# Side-chain changes in a nanobody modelled against a Mycoplasma IscU-like protein

The site on this Mycoplasma IscU-like domain protein posed a problem of mixed chemistry. Its helices and loops place aromatic and aliphatic side chains among acidic and basic ones, so a binder had to cover nonpolar surface without stranding polar groups away from water. All structures and binding effects described here are computational predictions, not measurements.

Target sequence: MIYQDLIYKLAFLDKFSSLLEEKEDLNLVDFKSCQHYISFQCELNPLIEKIKLSCKGCILFRASSNAICLEIEGKSKEEALKITKKFLDMLDGKYERAEEISEKYLELFWKFQYSTTRKECLKSGAQEILNYLLSK

Starting nanobody (VHH) sequence: QVQLVESGGGLVQAGGTLKLSCAASGSISNIYPMAWYRQAPGKQRELVASIIKFGGIKYADSVKGRFTISKDNAENTLYLRMNSLKPEDTAVYYCKALEWIDGEDYYYWGQGTQVTVSS

Computed backbone of the complex, before any changes:
């Protein structure tokens, strides 16, 4: 299915990969655990550039973290905060229709707002990115 | 539920060739990633090679150029062709698969096959 294939492609996207991820395929090593790890860094000059993302975890965790990075690259800090918060708000059910989510890579995860366990995987990556952006 | 069974291990002289097979109990056409790991005595299990649906193939630096991973969906088998074997390749080799179904990650491991490379 094209929708499932796109999520899979996002999970294994290497565009933002850090040097640490080149040592191991993190999904293939962590076969027992709900242990999710994420490190997000970027430069603001004054727009977001040189994103470095290191993550390990399930398919949805990896996919959503890369999806947010695709949407915020090249944006101002203020717009990136809005985009990242929109993703969290979507998963919390604060939107009535998927058409309210104009960001194509965010809308991709619309249906997971209805899954308590999978929604938490998606939110943890987004929350770390949000926290990083707020600290800048 | 997918069961994975490795075969093709054995004793081989340094410089030799082996081909490992990982036979699956069901269809693997939608099972990605699939990978080979190995564990030498007293060492941690390490990734040897992996194949993912759209991102291609990855090898550990220590085997790059000598090992080839391939996936045959028609035969429901993952292969590892190992050329120019060295004593440090001696290990139990394991097959691993990830099946992603509707947002859930399902992991499968084989039981392993012993490869011994004598000098």
């Amino acid at each position: 299915m094209i929708y499932q294939d796109l999520i899979y492609k996002l999970a294994f996207l290497d565009k933002f990969s850090s040097l640490l991820e080149e040592k191991e395929d993190l999904n293939l090593v962590d076969f027992k655990s709900c242990q999710h790890y994420i490190s997000f860094q970027c430069e603001l000059n004054p727009l977001i550039e040189k994103i470095k993302l290191s993550c390990k975890g399930c398919i949805l965790f990896r996919a959503s973290s890369n999806a947010i990075c695709l949407e915020i690259e090249g944006k101002s800090k203020e717009e990136a905060l809005k985009i990242t918060k929109k993703f969290l708000d979507m998963l919390d059910g604060k939107y009535e229709r998927a058409e309210e989510i104009s960001e194509k890579y965010l809308e991709l995860f619309w249906k997971f707002q209805y899954s308590t366990t999978r929604k938490e995987c998606l939110k943890s990556g987004a929350q770390e990115i949000l926290n990083y952006l707020l600290s800048k | 539920q997918v069961q994975l069974v490795e075969s093709g291990g054995g004793l081989v002289q340094a410089g030799g060739t082996l081909k490992l097979s990982c036979a699956a109990s069901g269809s693997i056409s939608n099972i990605y990633p699939m990978a080979w790991y190995r564990q030498a005595p007293g060492k941690q299990r390490e990734l040897v090679a992996s194949i993912i649906k759209f991102g291609g193939i990855k090898y550990a630096d220590s085997v790059k150029g000598r090992f080839t991973i391939s996936k045959d969906n028609a035969e429901n088998t993952l292969y590892l062709r190992m050329n120019s074997l060295k004593p440090e390749d001696t290990a139990v080799y394991y097959c691993k698969a990830l099946e992603w179904i509707d947002g859930e990650d399902y992991y499968y491991w084989g039981q392993g096959t012993q490869v011994t490379v004598s000098s």

Residues are numbered sequentially along each chain, without an antibody numbering scheme. Each trial was made from, and compared with, the parent sequence, meaning the best design up to that point.

## Trial 1

With leucine in place of Trp100 and glutamine in place of Glu104, both in CDR3, the nanobody's predicted hold on the target was weaker. Trp100 had lain against target Gln4, Ile7, Ile59 and Leu60, while Glu104 formed a salt bridge with target Arg118. The variant could not be placed reliably. Leucine covers less surface and glutamine lacks the charge, so either loss might have mattered.

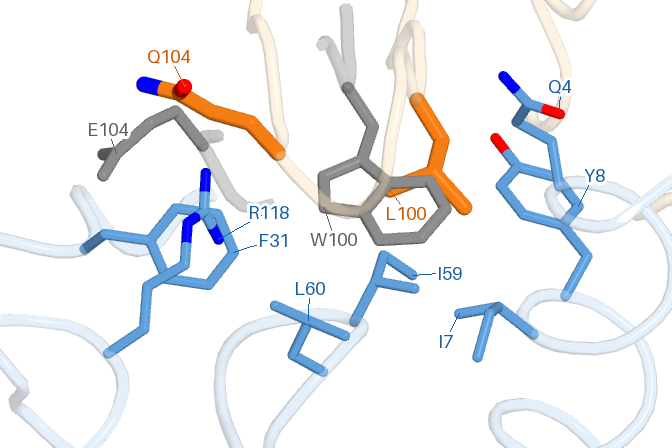
Leu100 and Gln104 near target Ile7, Ile59 and Arg118, with old side chains gray, new ones orange and target residues blue. Only one of the repeated predictions is pictured each time, with dashes for its possible hydrogen bonds; the text goes by what most predictions agree on, which may be fewer bonds.

## Trial 2

Predicted binding deteriorated with alanine in place of Phe54 (CDR2) and asparagine in place of Asp105 (CDR3). Phe54 had rested on target Asp5, Tyr8 and Lys9. Asp105 had contacted target Cys58 and Ile59, hydrogen bonding to the latter's backbone. No dependable complex emerged, perhaps because the ring or the carboxylate was missed.

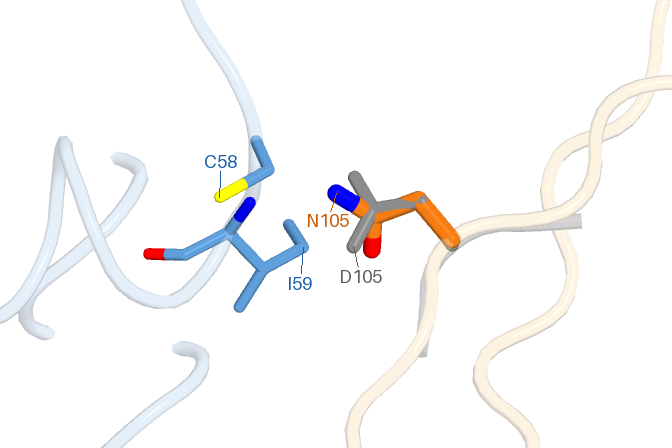
Asparagine in place of Asp105, laid onto the parent pose beside target Cys58 and Ile59.

## Trial 3

Glutamate in place of Pro33 (CDR1), with lysine in place of Phe54, gave what was probably a far worse binder. Pro33 had touched target Tyr8, Phe12 and Leu28. The variant's position was uncertain, but both changes put charge on largely nonpolar contacts, and Lys54 might also have been repelled by target Lys9.

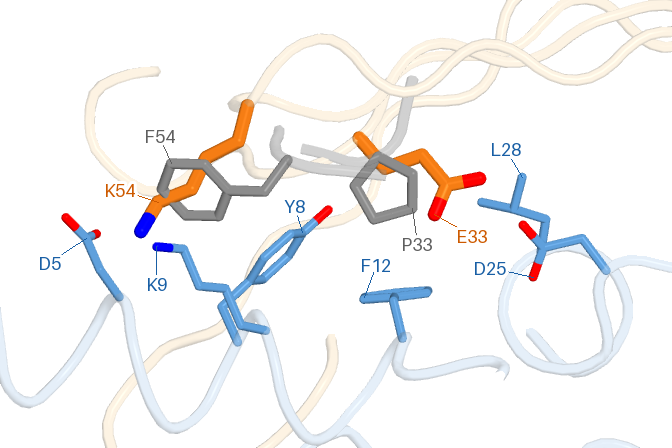
Glu33 and Lys54 laid onto the parent pose near target Asp5, Tyr8, Lys9 and Phe12.

## Trial 4

In the variant with isoleucine in place of Phe54 and serine in place of Asp102 (CDR3), the modelled hold was much weaker. No trustworthy arrangement was found. Isoleucine is nonpolar but cannot reproduce a flat ring. Asp102 had made a backbone hydrogen bond with target Arg118, which serine could in principle keep, although it removed a negative charge near that arginine.

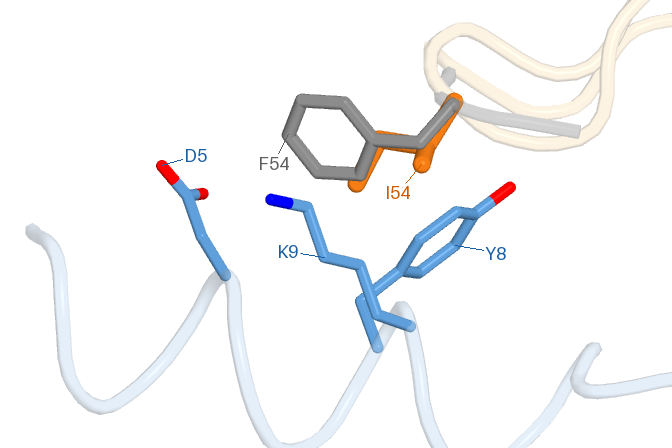
Isoleucine in place of Phe54, laid onto the parent pose beside target Asp5, Tyr8 and Lys9.

## Trial 5

Computed binding deteriorated with aspartate in place of Ile52 (CDR2). Isoleucine had leaned on target Phe12, and the variant had no well-defined binding mode. With these neighbours, a carboxylate presumably gained too little to repay the lost nonpolar contact.

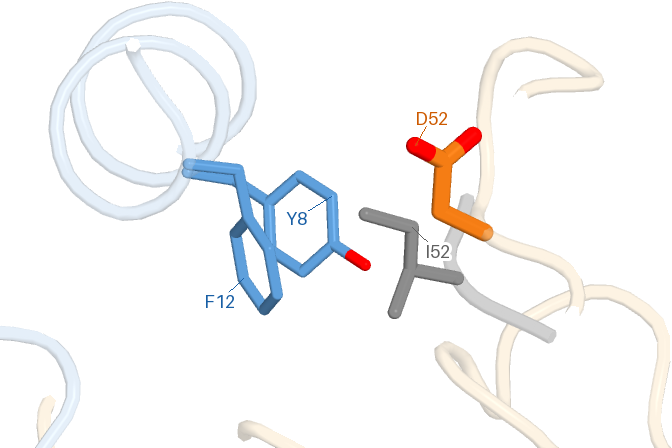
Aspartate in place of Ile52, with target Tyr8 and Phe12.

## Trial 6

Tyrosine in place of Gly103 and glutamate in place of Asp105, both in CDR3, gave what was probably a better binder. Glycine had only grazed target Leu60 and Arg118. Tyrosine lay against target Gln4, Ile7, Leu60, Lys111 and Phe112 and made a backbone hydrogen bond with Arg118, while Glu105 kept the aspartate's contacts. Elsewhere, binder Trp100 gained target Tyr8 and binder Pro33 lost target Leu28.

A ring suits such a largely nonpolar patch, although the two changes were not tested separately. Both entered the parent sequence.

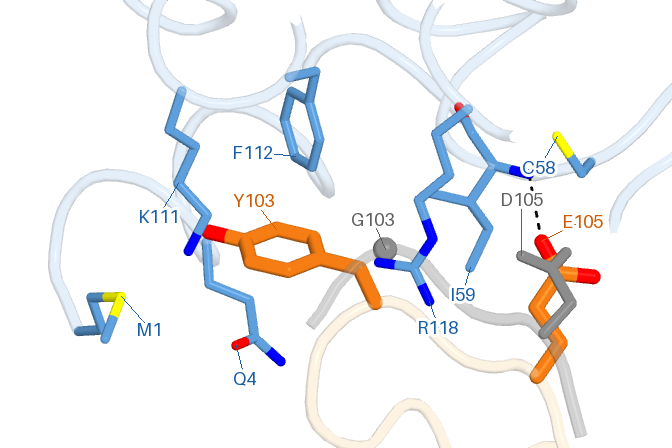
Tyr103 and Glu105 with target Gln4, Cys58, Ile59, Lys111, Phe112 and Arg118.

## Trial 7

With glutamine in place of Pro33 and aspartate in place of Ile52, the predicted hold was stronger. Both old residues had touched target Phe12. Both new ones instead hydrogen bonded to target Tyr8, against which Asp52 also rested. The nanobody shifted: its Tyr32 gained hydrogen bonds to target Gln4 and Asp5, while its Lys53 lost contact with Tyr8.

Asp52 alone had been unfavorable in trial 5, so its effect apparently depended on context, whether Gln33, the altered CDR3 or both. The pair was carried forward.

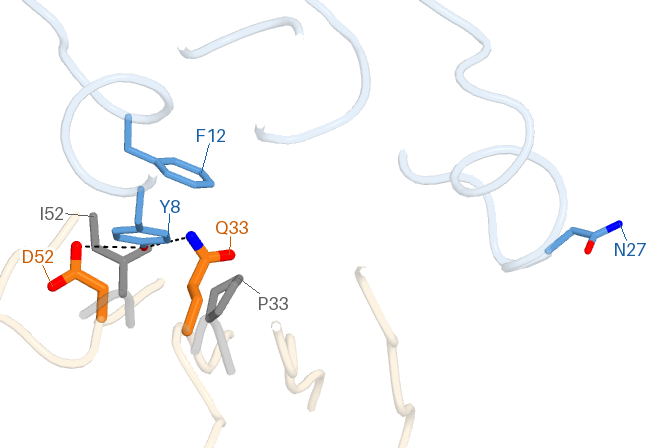
Gln33 and Asp52 with target Tyr8, Phe12 and Asn27.

## Trial 8

Modelled binding deteriorated sharply with isoleucine in place of Asp52 and phenylalanine in place of Trp100. Ile52 returned to target Phe12, giving up the hydrogen bond to Tyr8. Phe100 kept target Tyr8 and Ile59 and reached Phe12, but lost Ile7 and Gln4, including a backbone hydrogen bond. As the nanobody moved, its Gln33 and Phe54 also lost their interactions with Tyr8. New contacts around Phe12 apparently did not compensate.

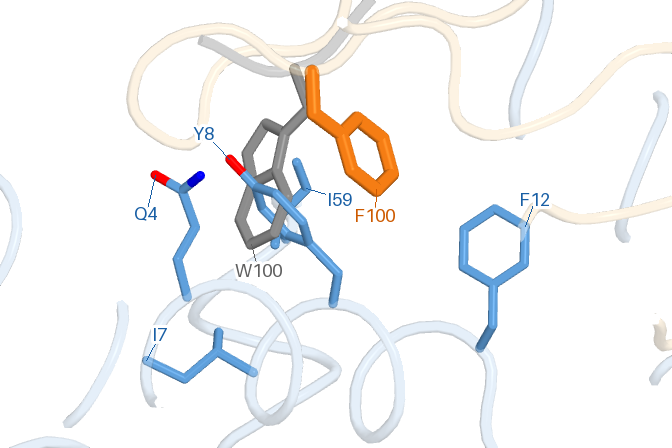
Phenylalanine in place of Trp100, with target Gln4, Ile7, Tyr8, Phe12 and Ile59.

## Trial 9

Lysine in place of Tyr32 (CDR1), with asparagine in place of Glu105, probably made a much poorer binder. Tyr32 had combined hydrogen bonds to target Gln4 and Asp5 with ring contact on Tyr8, and Glu105 had engaged the backbone of target Ile59. The complex could not be modelled with confidence. Lysine lacks the ring, and asparagine is shorter than glutamate and uncharged, so either might have been responsible.

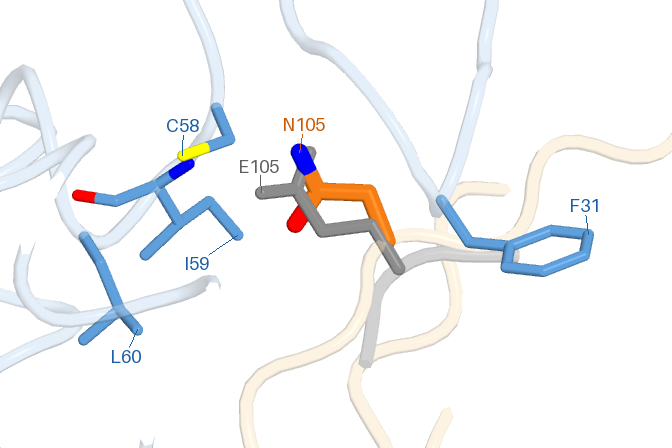
Asparagine in place of Glu105, with target Phe31, Cys58, Ile59 and Leu60.

## Trial 10

In the variant with proline in place of Ile101 (CDR3), the computed hold was stronger. Both residues merely brushed target Gln4, and binder Tyr32 lost its hydrogen bond to that glutamine, so the contacts did not explain the gain. Proline restricts the backbone and may have steadied the loop bearing Trp100 and Tyr103. It joined the parent sequence.

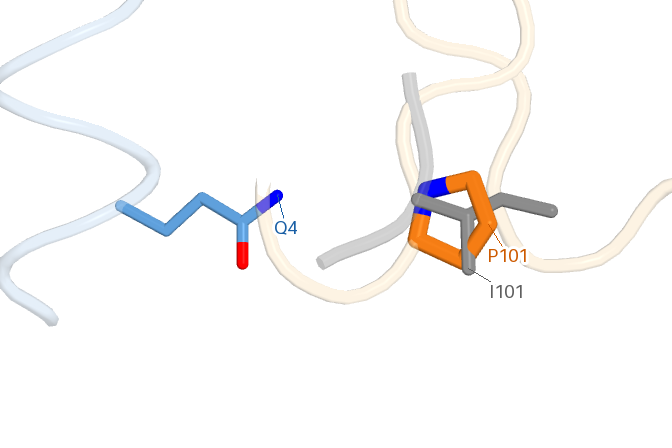
Proline in place of Ile101, with target Gln4.

## Trial 11

Predicted binding deteriorated greatly with methionine in place of Tyr103. The tyrosine had occupied the patch around target Ile7, Leu60 and Phe112, and by this stage also hydrogen bonded to the backbone of target Gln4. The variant found no reliable placement. This single change suggested that a flexible nonpolar chain could not replace the rigid ring and its hydroxyl.

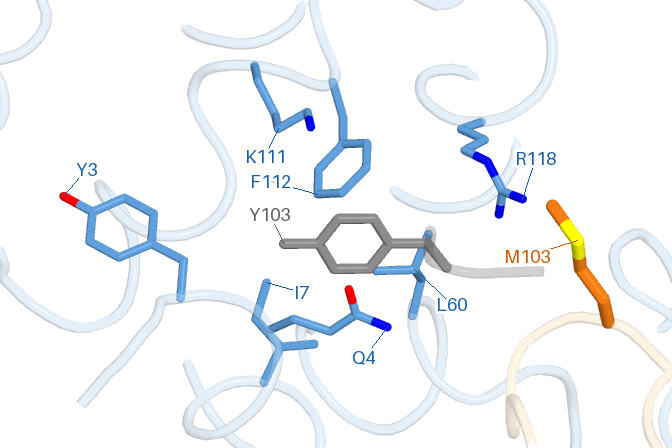
Methionine in place of Tyr103, laid onto the parent pose among target Gln4, Ile7, Leu60, Lys111, Phe112 and Arg118.

## Trial 12

Glutamate in place of Asp52, with isoleucine in place of Leu98 (CDR3), gave what was likely a far worse binder. Asp52 had hydrogen bonded to target Tyr8, and Leu98 had touched target Ile59. The binding mode became uncertain although both changes preserved chemical class, suggesting that length or branching mattered at one or both positions.

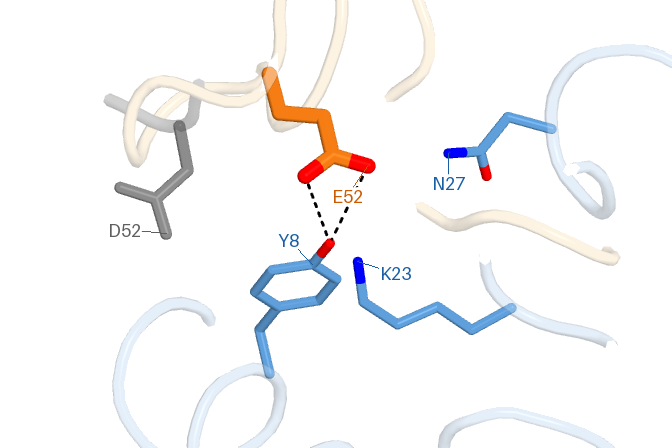
Glutamate in place of Asp52, with target Tyr8, Lys23 and Asn27.

## Trial 13

With lysine in place of Phe54 and valine in place of Glu105, the expected hold was much weaker. No convincing complex was obtained. Lysine again removed the ring from target Asp5, Tyr8 and Lys9, while valine's side chain could not hydrogen bond to the backbone of target Ile59. Their effects could not be separated.

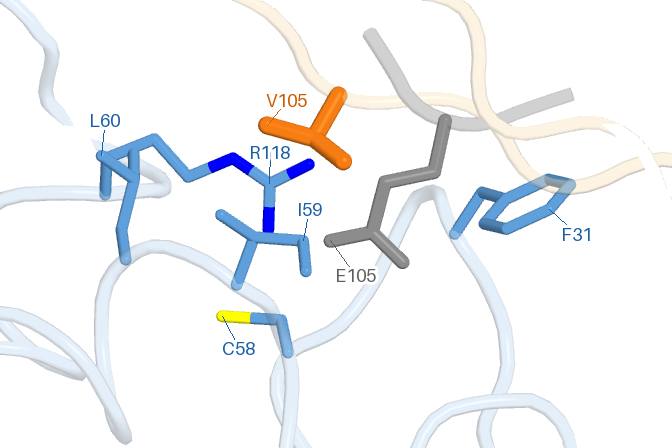
Valine in place of Glu105, with target Phe31, Cys58, Ile59, Leu60 and Arg118.

## Trial 14

Computed binding deteriorated severely with histidine in place of Tyr32 and tyrosine in place of Trp100. Tyr32 had engaged target Asp5 and Tyr8, while Trp100 spanned target Gln4, Ile7, Tyr8 and Ile59. The variant's orientation was left unresolved. Both replacements were aromatic but smaller, and either may have fallen short of its partners.

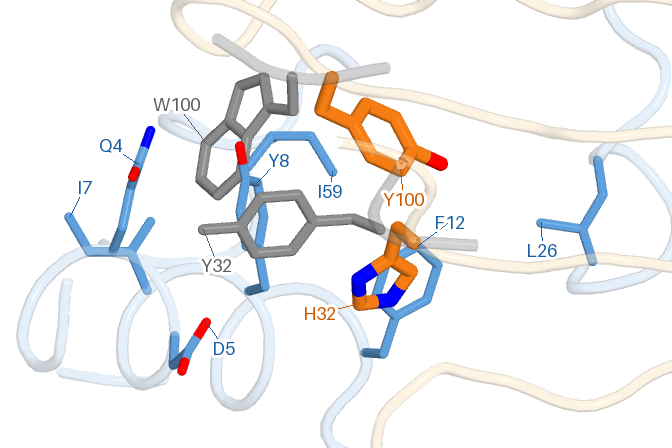
His32 and Tyr100 near target Gln4, Asp5, Ile7, Tyr8 and Ile59.

## Trial 15

Methionine in place of Phe54, with tyrosine in place of Pro101, probably made a far worse binder. Met54 still met target Asp5, Tyr8 and Lys9, and Tyr101 stayed marginal to target Gln4. Elsewhere, binder Gln33 lost its hydrogen bond to Tyr8 and binder Leu98 left target Ile59, while binder Tyr37 and Tyr107 reached target Asp25 and Leu28, respectively. A looser CDR3 or a poorer fit at position 54 might have caused this rearrangement.

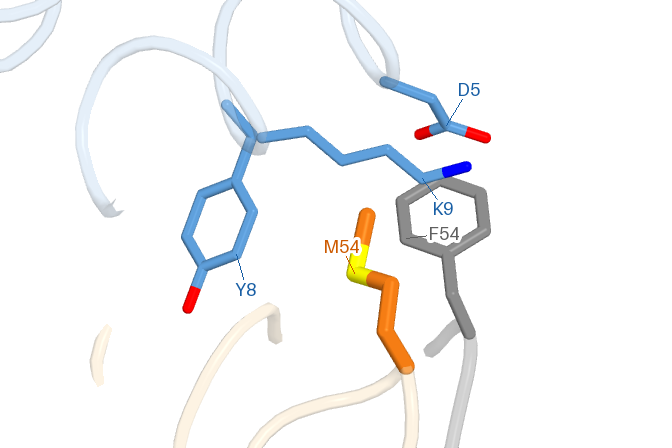
Methionine in place of Phe54, with target Asp5, Tyr8 and Lys9.

## Trial 16

In the variant with phenylalanine in place of Tyr32 and proline in place of Phe54, the predicted hold was far weaker. Phe32 touched target Gln4 and Tyr8 but, lacking a hydroxyl, lost the hydrogen bond to Asp5. Pro54 kept the same target neighbours as phenylalanine, with a smaller ring and a constrained backbone. Either difference could have contributed.

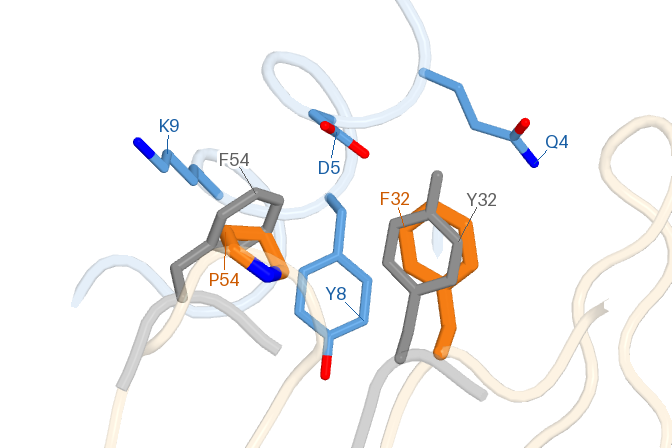
Phe32 and Pro54 with target Gln4, Asp5, Tyr8 and Lys9.

## What the predictions favor at this site

The best design was that of trial 10, carrying Gln33, Asp52, Pro101, Tyr103 and Glu105. It was predicted to bind far better than the starting nanobody, with a confidently modelled interface.

Final sequence: QVQLVESGGGLVQAGGTLKLSCAASGSISNIYQMAWYRQAPGKQRELVASIDKFGGIKYADSVKGRFTISKDNAENTLYLRMNSLKPEDTAVYYCKALEWPDYEEYYYWGQGTQVTVSS

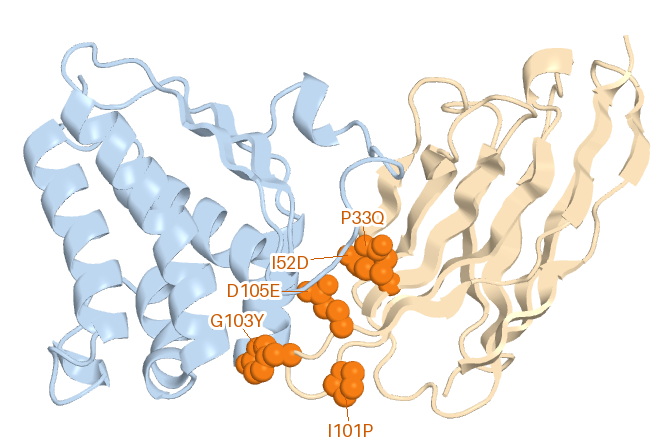
The final complex, with the target pale blue, the nanobody pale orange and side chains that differ from the start as orange spheres.

The predictions favored large aromatic side chains in CDR3: tyrosine at position 103 against target Ile7, Leu60 and Phe112, and tryptophan at 100 across target Gln4, Ile7, Tyr8 and Ile59. Proline was favored between them at 101, despite minimal contact.

Target Tyr8 was best served by a mixture of rings and polar partners. Binder Tyr32 and Phe54 lay against it, while Gln33 and Asp52, favored as a pair, hydrogen bonded to it. Binder Tyr32 also hydrogen bonded to target Asp5.

Complementary charges completed the modelled interface, pairing binder Lys53 with target Asp5, binder Lys58 with target Asp14, and binder Glu104 with target Arg118. At binder position 105, either acidic residue engaged the backbone of target Ile59, whose side chain lay near binder Leu98.

The predictions argued against methionine at 103 and against Asp52 alone in the starting sequence. They also disfavored replacing the aromatic residues at 32, 54 or 100, even with smaller rings, and removing the acid at 104 or 105, although those changes were only ever tested in pairs.